The target is a PTS EIIA type-2 domain-containing protein from Staphylococcus.

Target sequence: MKKIINDYATNKLTLAEVTEELVELLESNGVLKENNTFIKDVHSRSEQGDLEIYPAVYLPHLKQSYINTSQIIVITRSTDIAIQHKQHFELIIFVVVAMDVSEEAQTYIRNFIKSLADEAYIQKLITKGAM

Starting binder sequence: MSEEYDEEFEEELEEFKEKIKKLKENFDKYTLNYEVFIAKLALNAKLLKRKFPGYYKKVEEFIKEQLKEFKELVKEEEEEEEQ

In silico complex, binder last:
């Protein structure tokens, strides 16, 4: 089975900040082409529909020509944050899909998203990530 | 239940309806919207039923209607593309 799901812990507090941090990582790893519109497109998806699928849990999902490799990135909060006064999210799951995604990868991604309908799984992701 | 309870339910149901409406307006079977719709519907239905157990059946009926409508929309899209 291909491993297209990855965990990432962040000390950022907002979706916008996480998106900025993530774009740099995904560019450096070759998942996204340089000079993409990822930040703008995440914002646009937010305006077209509510990305929040569960209280403080967000699922930004995109299929764009600048995506080289399909990925699921499970963003959790770092446990090293000393102050937890205000939380803008408990979990952010980015799903980026290449235009030429294989049927096998697309099926994997669809099944992953179906599994998010389970509250117990959402809680597991919040506390322990995908792994 | 109190008038505050009924009013709170109606407000949260309307918020849920608006979230679902936006997702349906942006439907595209190639962008995973169906799978996201199902997950969002299931999760928020459980939250509503837990918070407002007096409205359990109304929530169930709403969910069933939304699932039927969305499945019909997806089926129609698939049939048109196969032509």
């Amino acid at each position: 089975m291909k491993k297209i799901i990855n965990d990432y812990a962040t000390n950022k507090l907002t979706l916008a900040e996480v998106t900025e941090e993530l774009v740099e990582l995904l560019e450096s790893n070759g998942v996204l082409k340089e000079n993409n519109t990822f930040i703008k497109d995440v914002h646009s998806r937010s305006e077209q529909g509510d990305l929040e699928i569960y209280p403080a849990v967000y699922l930004p999902h995109l299929k764009q020509s600048y995506i080289n490799t399909s990925q699921i990135i499970v963003i959790t909060r770092s446990t090293d944050i000393a102050i937890q006064h205000k939380q803008h999210f408990e979990l952010i799951i980015f799903v980026v899909v290449a235009m030429d995604v294989s049927e096998e990868a697309q099926t994997y991604i669809r099944n992953f998203i179906k599994s998010l309908a389970d509250e117990a799984y959402i809680q597991k992701l919040i506390t322990k990530g995908a792994m | 239940m109190s008038e505050e309870y009924d009013e709170e339910f109606e407000e949260e149901l309307e918020e849920f309806k608006e979230k679902i409406k936006k997702l349906k307006e942006n439907f595209d079977k190639y962008t995973l919207n169906y799978e996201v719709f199902i997950a969002k519907l299931a999760l928020n239905a459980k939250l509503l039923k837990r918070k407002f157990p007096g409205y359990y059946k109304k929530v169930e009926e709403f969910i069933k209607e939304q699932l039927k409508e969305f499945k019909e929309l997806v089926k129609e899209e698939e049939e048109e593309e196969e032509q």

All structures and binding effects described here are computed, not measured, and may be mistaken.

K19A+A39Q+N44W scores far below the starting design, which remains the reference. In the reference, the binder's Lys19, in helix 1, forms a salt bridge with target Asp50. In helix 2, Ala39 rests against the target's Leu116 and Ala117, and Asn44 hydrogen-bonds to the backbone of its Ile53. The variant cannot be placed reliably on the target. Added bulk and lost polar contacts are both plausible causes.

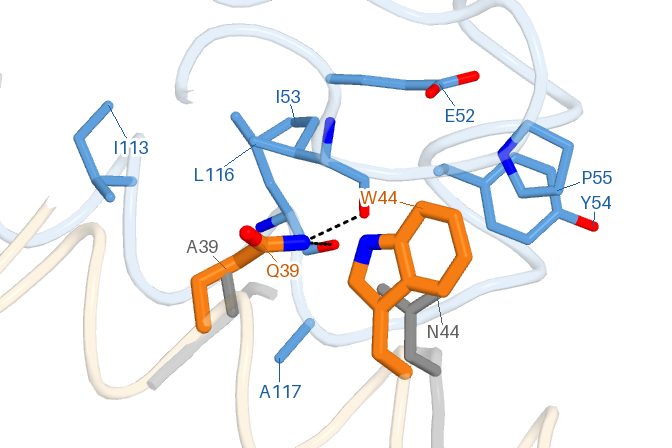
A39Q and N44W near target Ile53, Tyr54, Leu116 and Ala117, with old side chains in gray, new ones in orange and target residues in blue. Here and below, any dashes link polar atoms that lie close in one sampled model; the text goes by what most predictions agree on, which may be fewer bonds.

K19H leaves predicted affinity essentially unchanged and is not kept. Histidine, shorter than lysine and mostly neutral, gives up the salt bridge to target Asp50 and finds no lasting contact. The bridge appears dispensable here, so its loss alone is unlikely to explain the previous result.

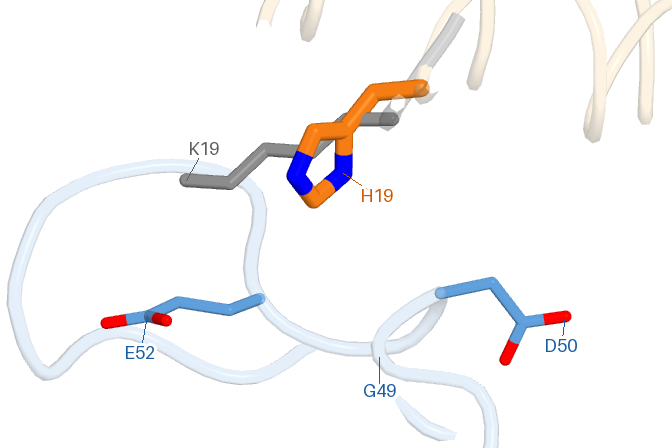
K19H with target Gly49, Asp50 and Glu52.

With L32V+V36A+L43V, the modelled interface deteriorates sharply, and the reference stands. The binder's loop residue Leu32 covers target His61, Ile109 and Ile113. Along helix 2, Val36 meets the target's Leu59, His61 and Ile113, and Leu43 its Ile53, Tyr54, Ala117 and Glu119. Shrinking all three leaves no dependable binding arrangement, probably because too much hydrophobic contact disappears at once.

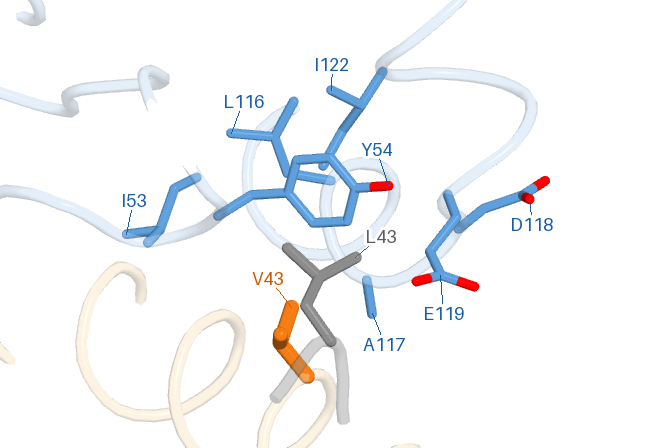
L43V with target Ile53, Tyr54, Ala117 and Glu119.

V36T scores level with the reference and is set aside. Threonine keeps valine's branched shape but exchanges a methyl for a hydroxyl. It still touches target Leu59, loses Ile113 and hydrogen-bonds to His61, so the new bond may offset the lost packing.

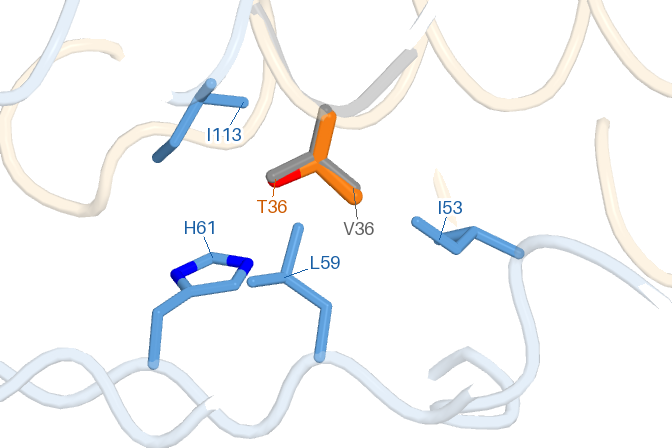
V36T with target Leu59, His61 and Ile113.

T31S+K40M+L47I is expected to enhance affinity and becomes the reference. In the binder's loop, Ser31 grazes target His61, where threonine had no stable contact. Met40, in helix 2, gives up lysine's hydrogen bond to the backbone of target Asp50 but stays against Ile53, a natural partner for an uncharged, flexible chain. Ile47 meets target Tyr54 and Pro55 as leucine did, and binder Lys19 gains a hydrogen bond to the backbone of target Glu52. No single replacement can be credited.

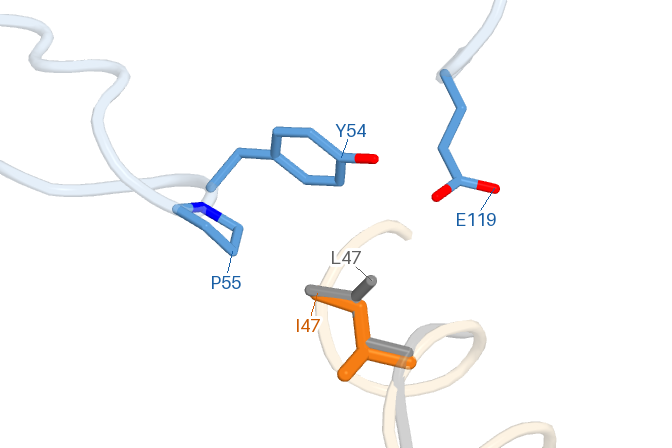
L47I with target Tyr54, Pro55 and Glu119.

The modelled interface improves with L23F+Y30G+A39V, which is carried forward. Phe23 reaches from helix 1 to target Asp50, where leucine made no consistent contact. Gly30 gives up tyrosine's faint touch on target Lys63. Val39 keeps the target's Leu116 and Ala117 and adds its Ile113 and Lys114. Broader coverage may explain the gain, though the three effects are not separated.

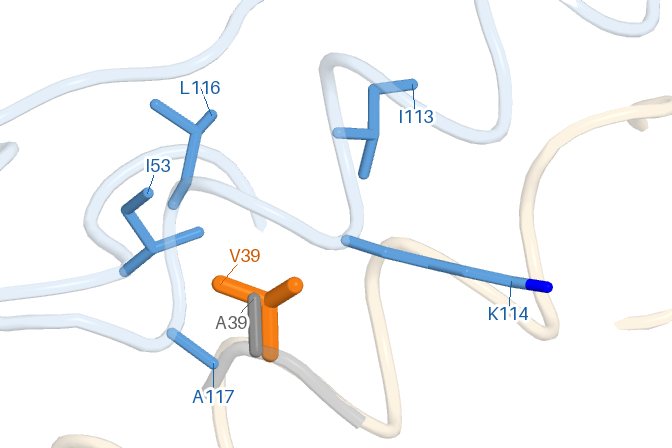
A39V with target Ile113, Lys114, Leu116 and Ala117.

N33S+I47L+E76K scores above the reference and takes its place. Ser33, at the start of helix 2, only brushes target Arg45 and His61, just as asparagine did. The restored Leu47 keeps target Tyr54 and Pro55, and Lys76, in helix 3, stays clear of the target. The contacts do not explain the improvement.

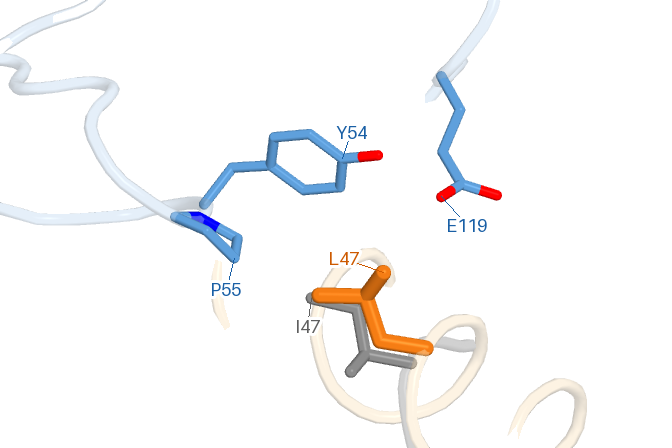
I47L with target Tyr54, Pro55 and Glu119.

K22H+F23I+E35Y is expected to reduce affinity greatly and is dropped. In helix 1, His22 moves to target Gln48, leaving lysine's place on Gly49 and Asp50. Ile23 scarcely reaches target Asp50 and loses phenylalanine's contact with Ile53. Tyr35, in helix 2, still lies on the target's Arg110, Ile113 and Lys114 but cannot reproduce glutamate's salt bridge to Arg110. Binder Lys19 also loses a bridge to target Glu52, so the damage may be spread over both helices.

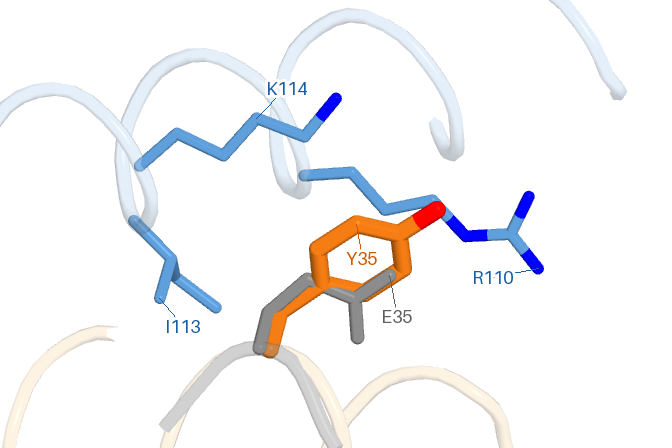
E35Y with target Arg110, Ile113 and Lys114.

F23L+L32Y+K46P is expected to hurt and is not adopted. Leu23 loses phenylalanine's hold on target Asp50 and Ile53. Tyr32 leaves the target's His61 and Val95, reaches Val97 and Arg110, and hydrogen-bonds to the backbone of Gln106. Pro46 removes lysine's hydrogen bond to the backbone of target Ala117 and may distort helix 2, since proline cannot donate a helical hydrogen bond. The tyrosine's new contacts do not rescue the combination.

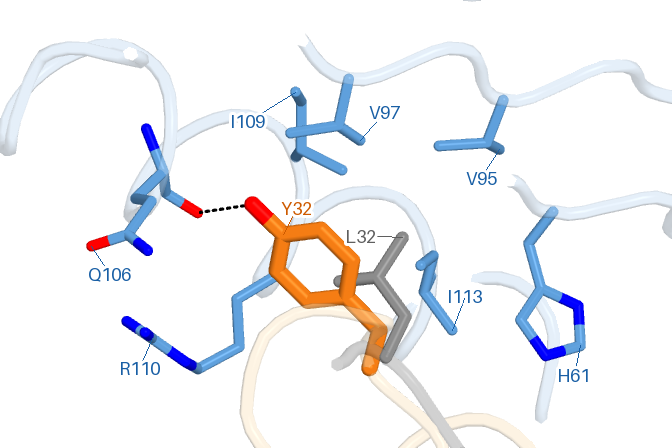
L32Y with target His61, Val95, Val97, Gln106 and Arg110.

L32G is expected to help, and it becomes the reference. Leucine lay against the target's His61, Val95, Ile109 and Ile113, whereas glycine only skims His61 and Ile113. Helix 1 gains, however: Phe23 adds target Glu52, and Asn26 meets target Arg45 and hydrogen-bonds to the backbone of Asp50. A smaller, more flexible loop residue may let that helix settle closer. Because this replacement is made alone, it shows that removing a well-packed side chain can improve the prediction.

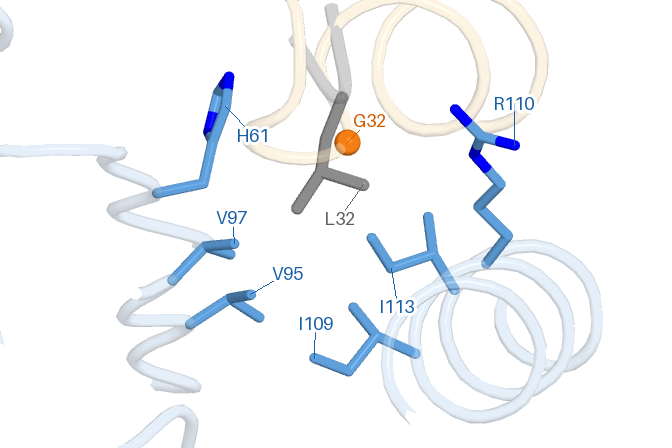
L32G with target His61, Val95, Ile109 and Ile113.

S33G makes no appreciable difference to the score, and serine stays. Glycine loses the hydrogen bond that Ser33 now makes to target His61, and binder Asn26 loses its bond to target Asp50. In apparent compensation, the binder's Ser31 bonds to the backbone of target His61 and Leu62, and its Asp28 forms a salt bridge with target Arg45.

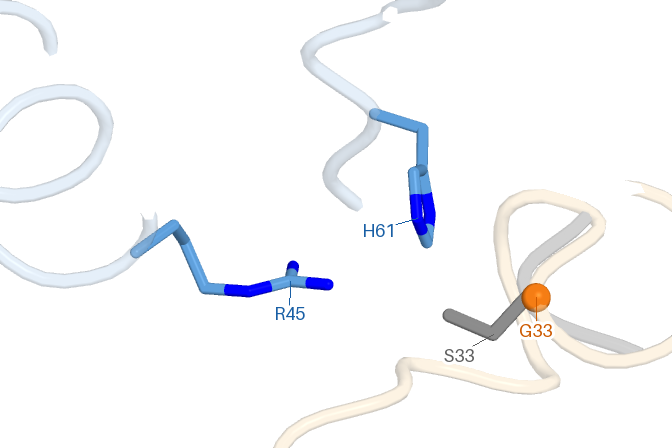
S33G with target Arg45 and His61.

F23R+K29D+V36L scores well below the reference and is discarded. Phenylalanine spans the target from Asp50 to Ile53, while Arg23 manages only a hydrogen bond to the Asp50 backbone, forming no salt bridge despite the nearby acids. In the loop, Asp29 loses lysine's slight contact with target Lys63. Leu36 keeps the target's Leu59 and Ile113 but not His61. Loss of the ring's broad surface is a plausible contributor, as is a poorer fit at position 36.

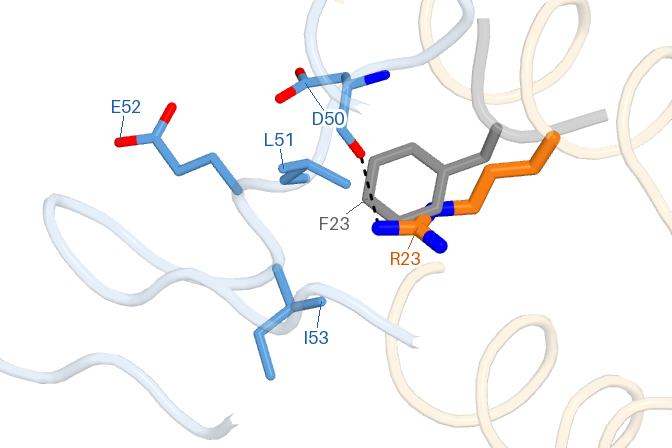
F23R with target Asp50, Leu51, Glu52 and Ile53.

Predicted affinity holds steady with E25V+D28F+E35A, so the reference is retained. Val25 is as marginal to target Gln48 as glutamate was, and Phe28 loses aspartate's hydrogen bond to the backbone of target Lys63. Ala35 keeps only target Ile113, giving up Lys114 and the Arg110 salt bridge. New hydrogen bonds from binder Lys29 to target Gln48 and from binder Ser31 to target Arg45 may compensate. The Arg110 bridge therefore seems optional, at least in this setting.

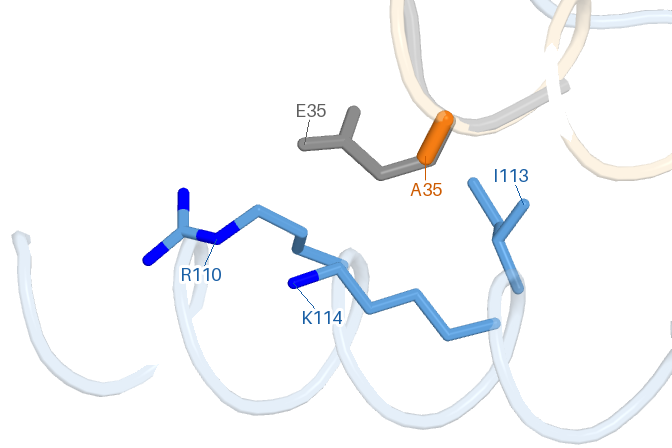
E35A with target Arg110, Ile113 and Lys114.

The modelled interface deteriorates markedly with F16L+M40I+K46S, which is not kept. Neither residue at position 16, in helix 1, holds a contact with the target, and Ile40 meets target Ile53 as methionine did. Ser46 touches target Glu119 in place of lysine's bond to the Ala117 backbone. Binder Lys19 also loses its bridges to target Asp50 and Glu52. The replacements may shift the helices relative to each other, but the responsible one is not identified.

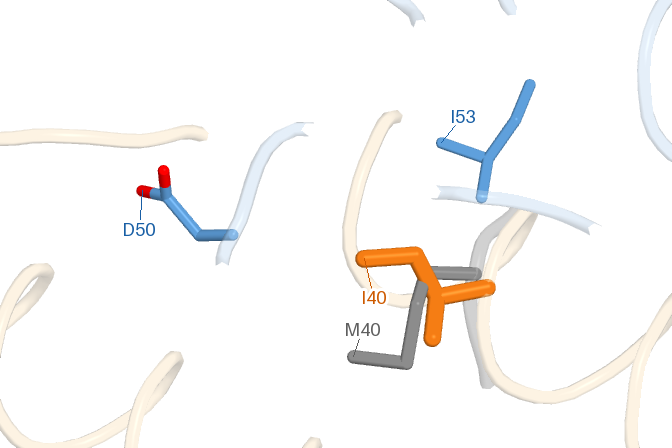
M40I with target Asp50 and Ile53.

E35D+V39I+K46L is expected to hurt badly, leaving the reference in place. The shorter Asp35 preserves the salt bridge to target Arg110 but loses Ile113. Ile39, although larger than valine, no longer touches target Lys114. Leu46 lies against target Glu119 and has no side-chain donor for the Ala117 backbone. In helix 1, Lys19 and Lys22 both lose their interactions with target Asp50. Chemically conservative replacements at 35 and 39 evidently do not guarantee the same fit.

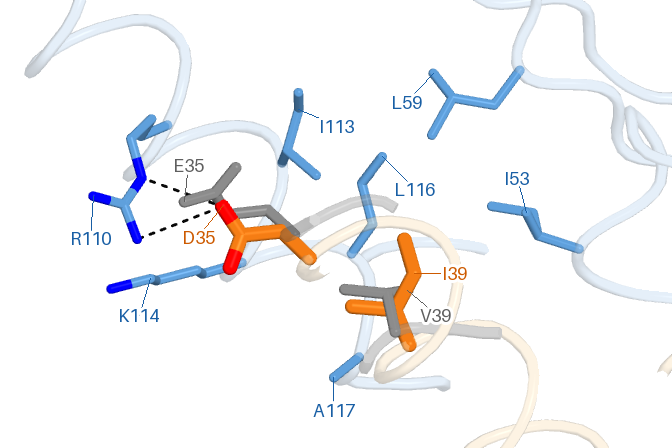
V39I and E35D with target Arg110, Ile113, Lys114, Leu116 and Ala117.

V39A scores about the same as the reference, and valine is retained. Alanine keeps only target Ala117, losing Ile113, Lys114 and Leu116, while binder Leu43 trades target Ile122 for Glu119. Valine's extra contacts seem to be worth little here, which casts doubt on its share in the earlier gain from L23F+Y30G+A39V.

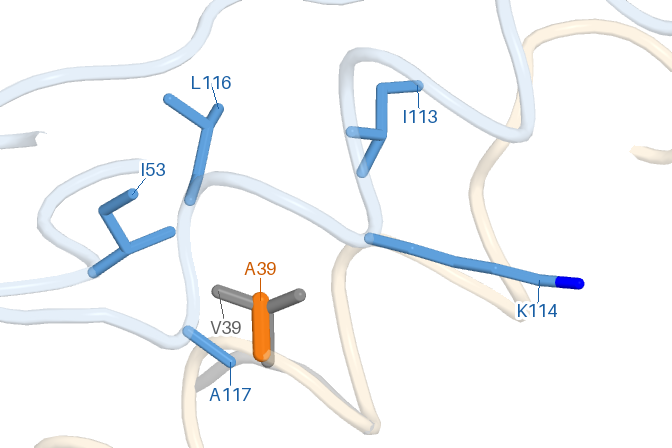
V39A with target Ile113, Lys114, Leu116 and Ala117.

K22Q+G30W+V39Q is expected to reduce affinity substantially and is rejected. Gln22 leaves the target's Gly49 and Asp50 for Gln48. Trp30 spreads over target His61, Lys63, Val97 and Ile109, far more contact than glycine makes. Gln39 keeps the target's Ile113 and Lys114 but loses Leu116 and Ala117, nonpolar residues that are poor partners for an amide. Binder Asn26 also loses contacts with target Arg45, suggesting that helix 1 is displaced.

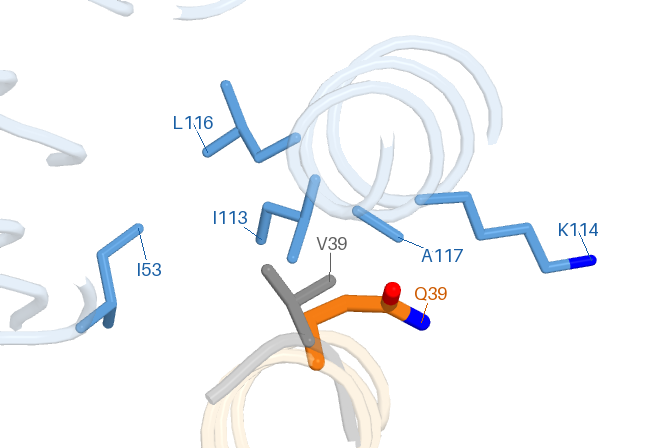
V39Q with target Ile113, Lys114, Leu116 and Ala117.

I20L+G32Y+F52Y scores below the reference and is not carried forward. Binder positions 20, in helix 1, and 52, in a loop, have no sustained target contact before or after. Tyr32 engages the target's Val97, Ile109, Arg110 and Ile113, but binder Lys22 loses target Gly49 and Asp50, and Lys19 loses its bridge to target Glu52. This fits the idea that bulk at position 32 costs contacts along helix 1, although the other replacements could act through the binder's fold.

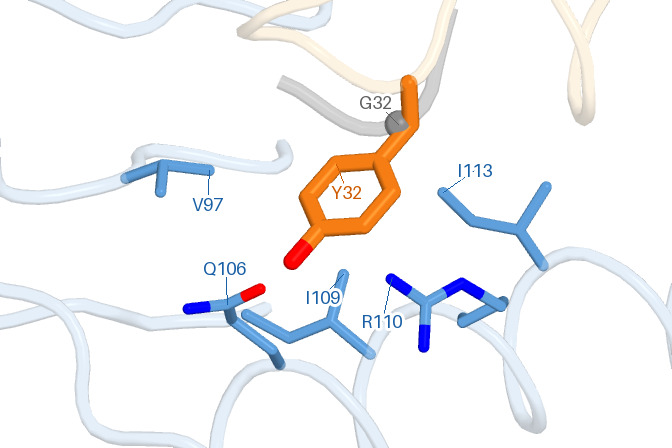
G32Y with target Val97, Ile109, Arg110 and Ile113.

The best design overall is the reference established by L32G. It carries L23F+Y30G+T31S+L32G+N33S+A39V+K40M+E76K, scores far above the starting design and has a confidently predicted interface.

Final binder sequence: MSEEYDEEFEEELEEFKEKIKKFKENFDKGSGSYEVFIVMLALNAKLLKRKFPGYYKKVEEFIKEQLKEFKELVKKEEEEEEQ

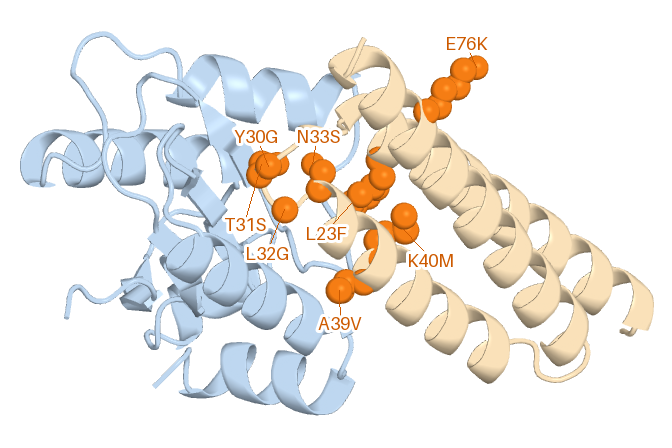
The whole final complex, with the target in pale blue, the binder in pale orange and side chains that differ from the start as orange spheres.

The predictions favor a binder whose helix 2 lays nonpolar side chains across the target. Val36 meets target Leu59, His61 and Ile113, with threonine an acceptable substitute. Position 39 suits alanine or valine beside target Ala117. Met40, Leu43 and Leu47 cover the target's Ile53, Tyr54 and Pro55. Polar binder residues flank this surface: Asn44 and Lys46 bond to the backbone of target Ile53 and Ala117, respectively, and Arg50, never varied, pairs with target Glu119. Every variant that replaces Lys46 scores lower, though always with other replacements present.

On helix 1, the predictions favor Phe23 across the target's Asp50 to Ile53, with Lys22 and Asn26 alongside, and again every variant that removes Phe23 or Lys22 scores lower in combination. The following loop does best with small residues: Gly30, Ser31 and especially Gly32, the only replacement shown to help on its own. The salt bridges from binder Lys19 and Glu35 appear negotiable. The combinations to avoid include those that put large aromatics at 30 or 32, put anything larger than valine at 36 or 39, or shrink the hydrophobic residues at 36 and 43 together.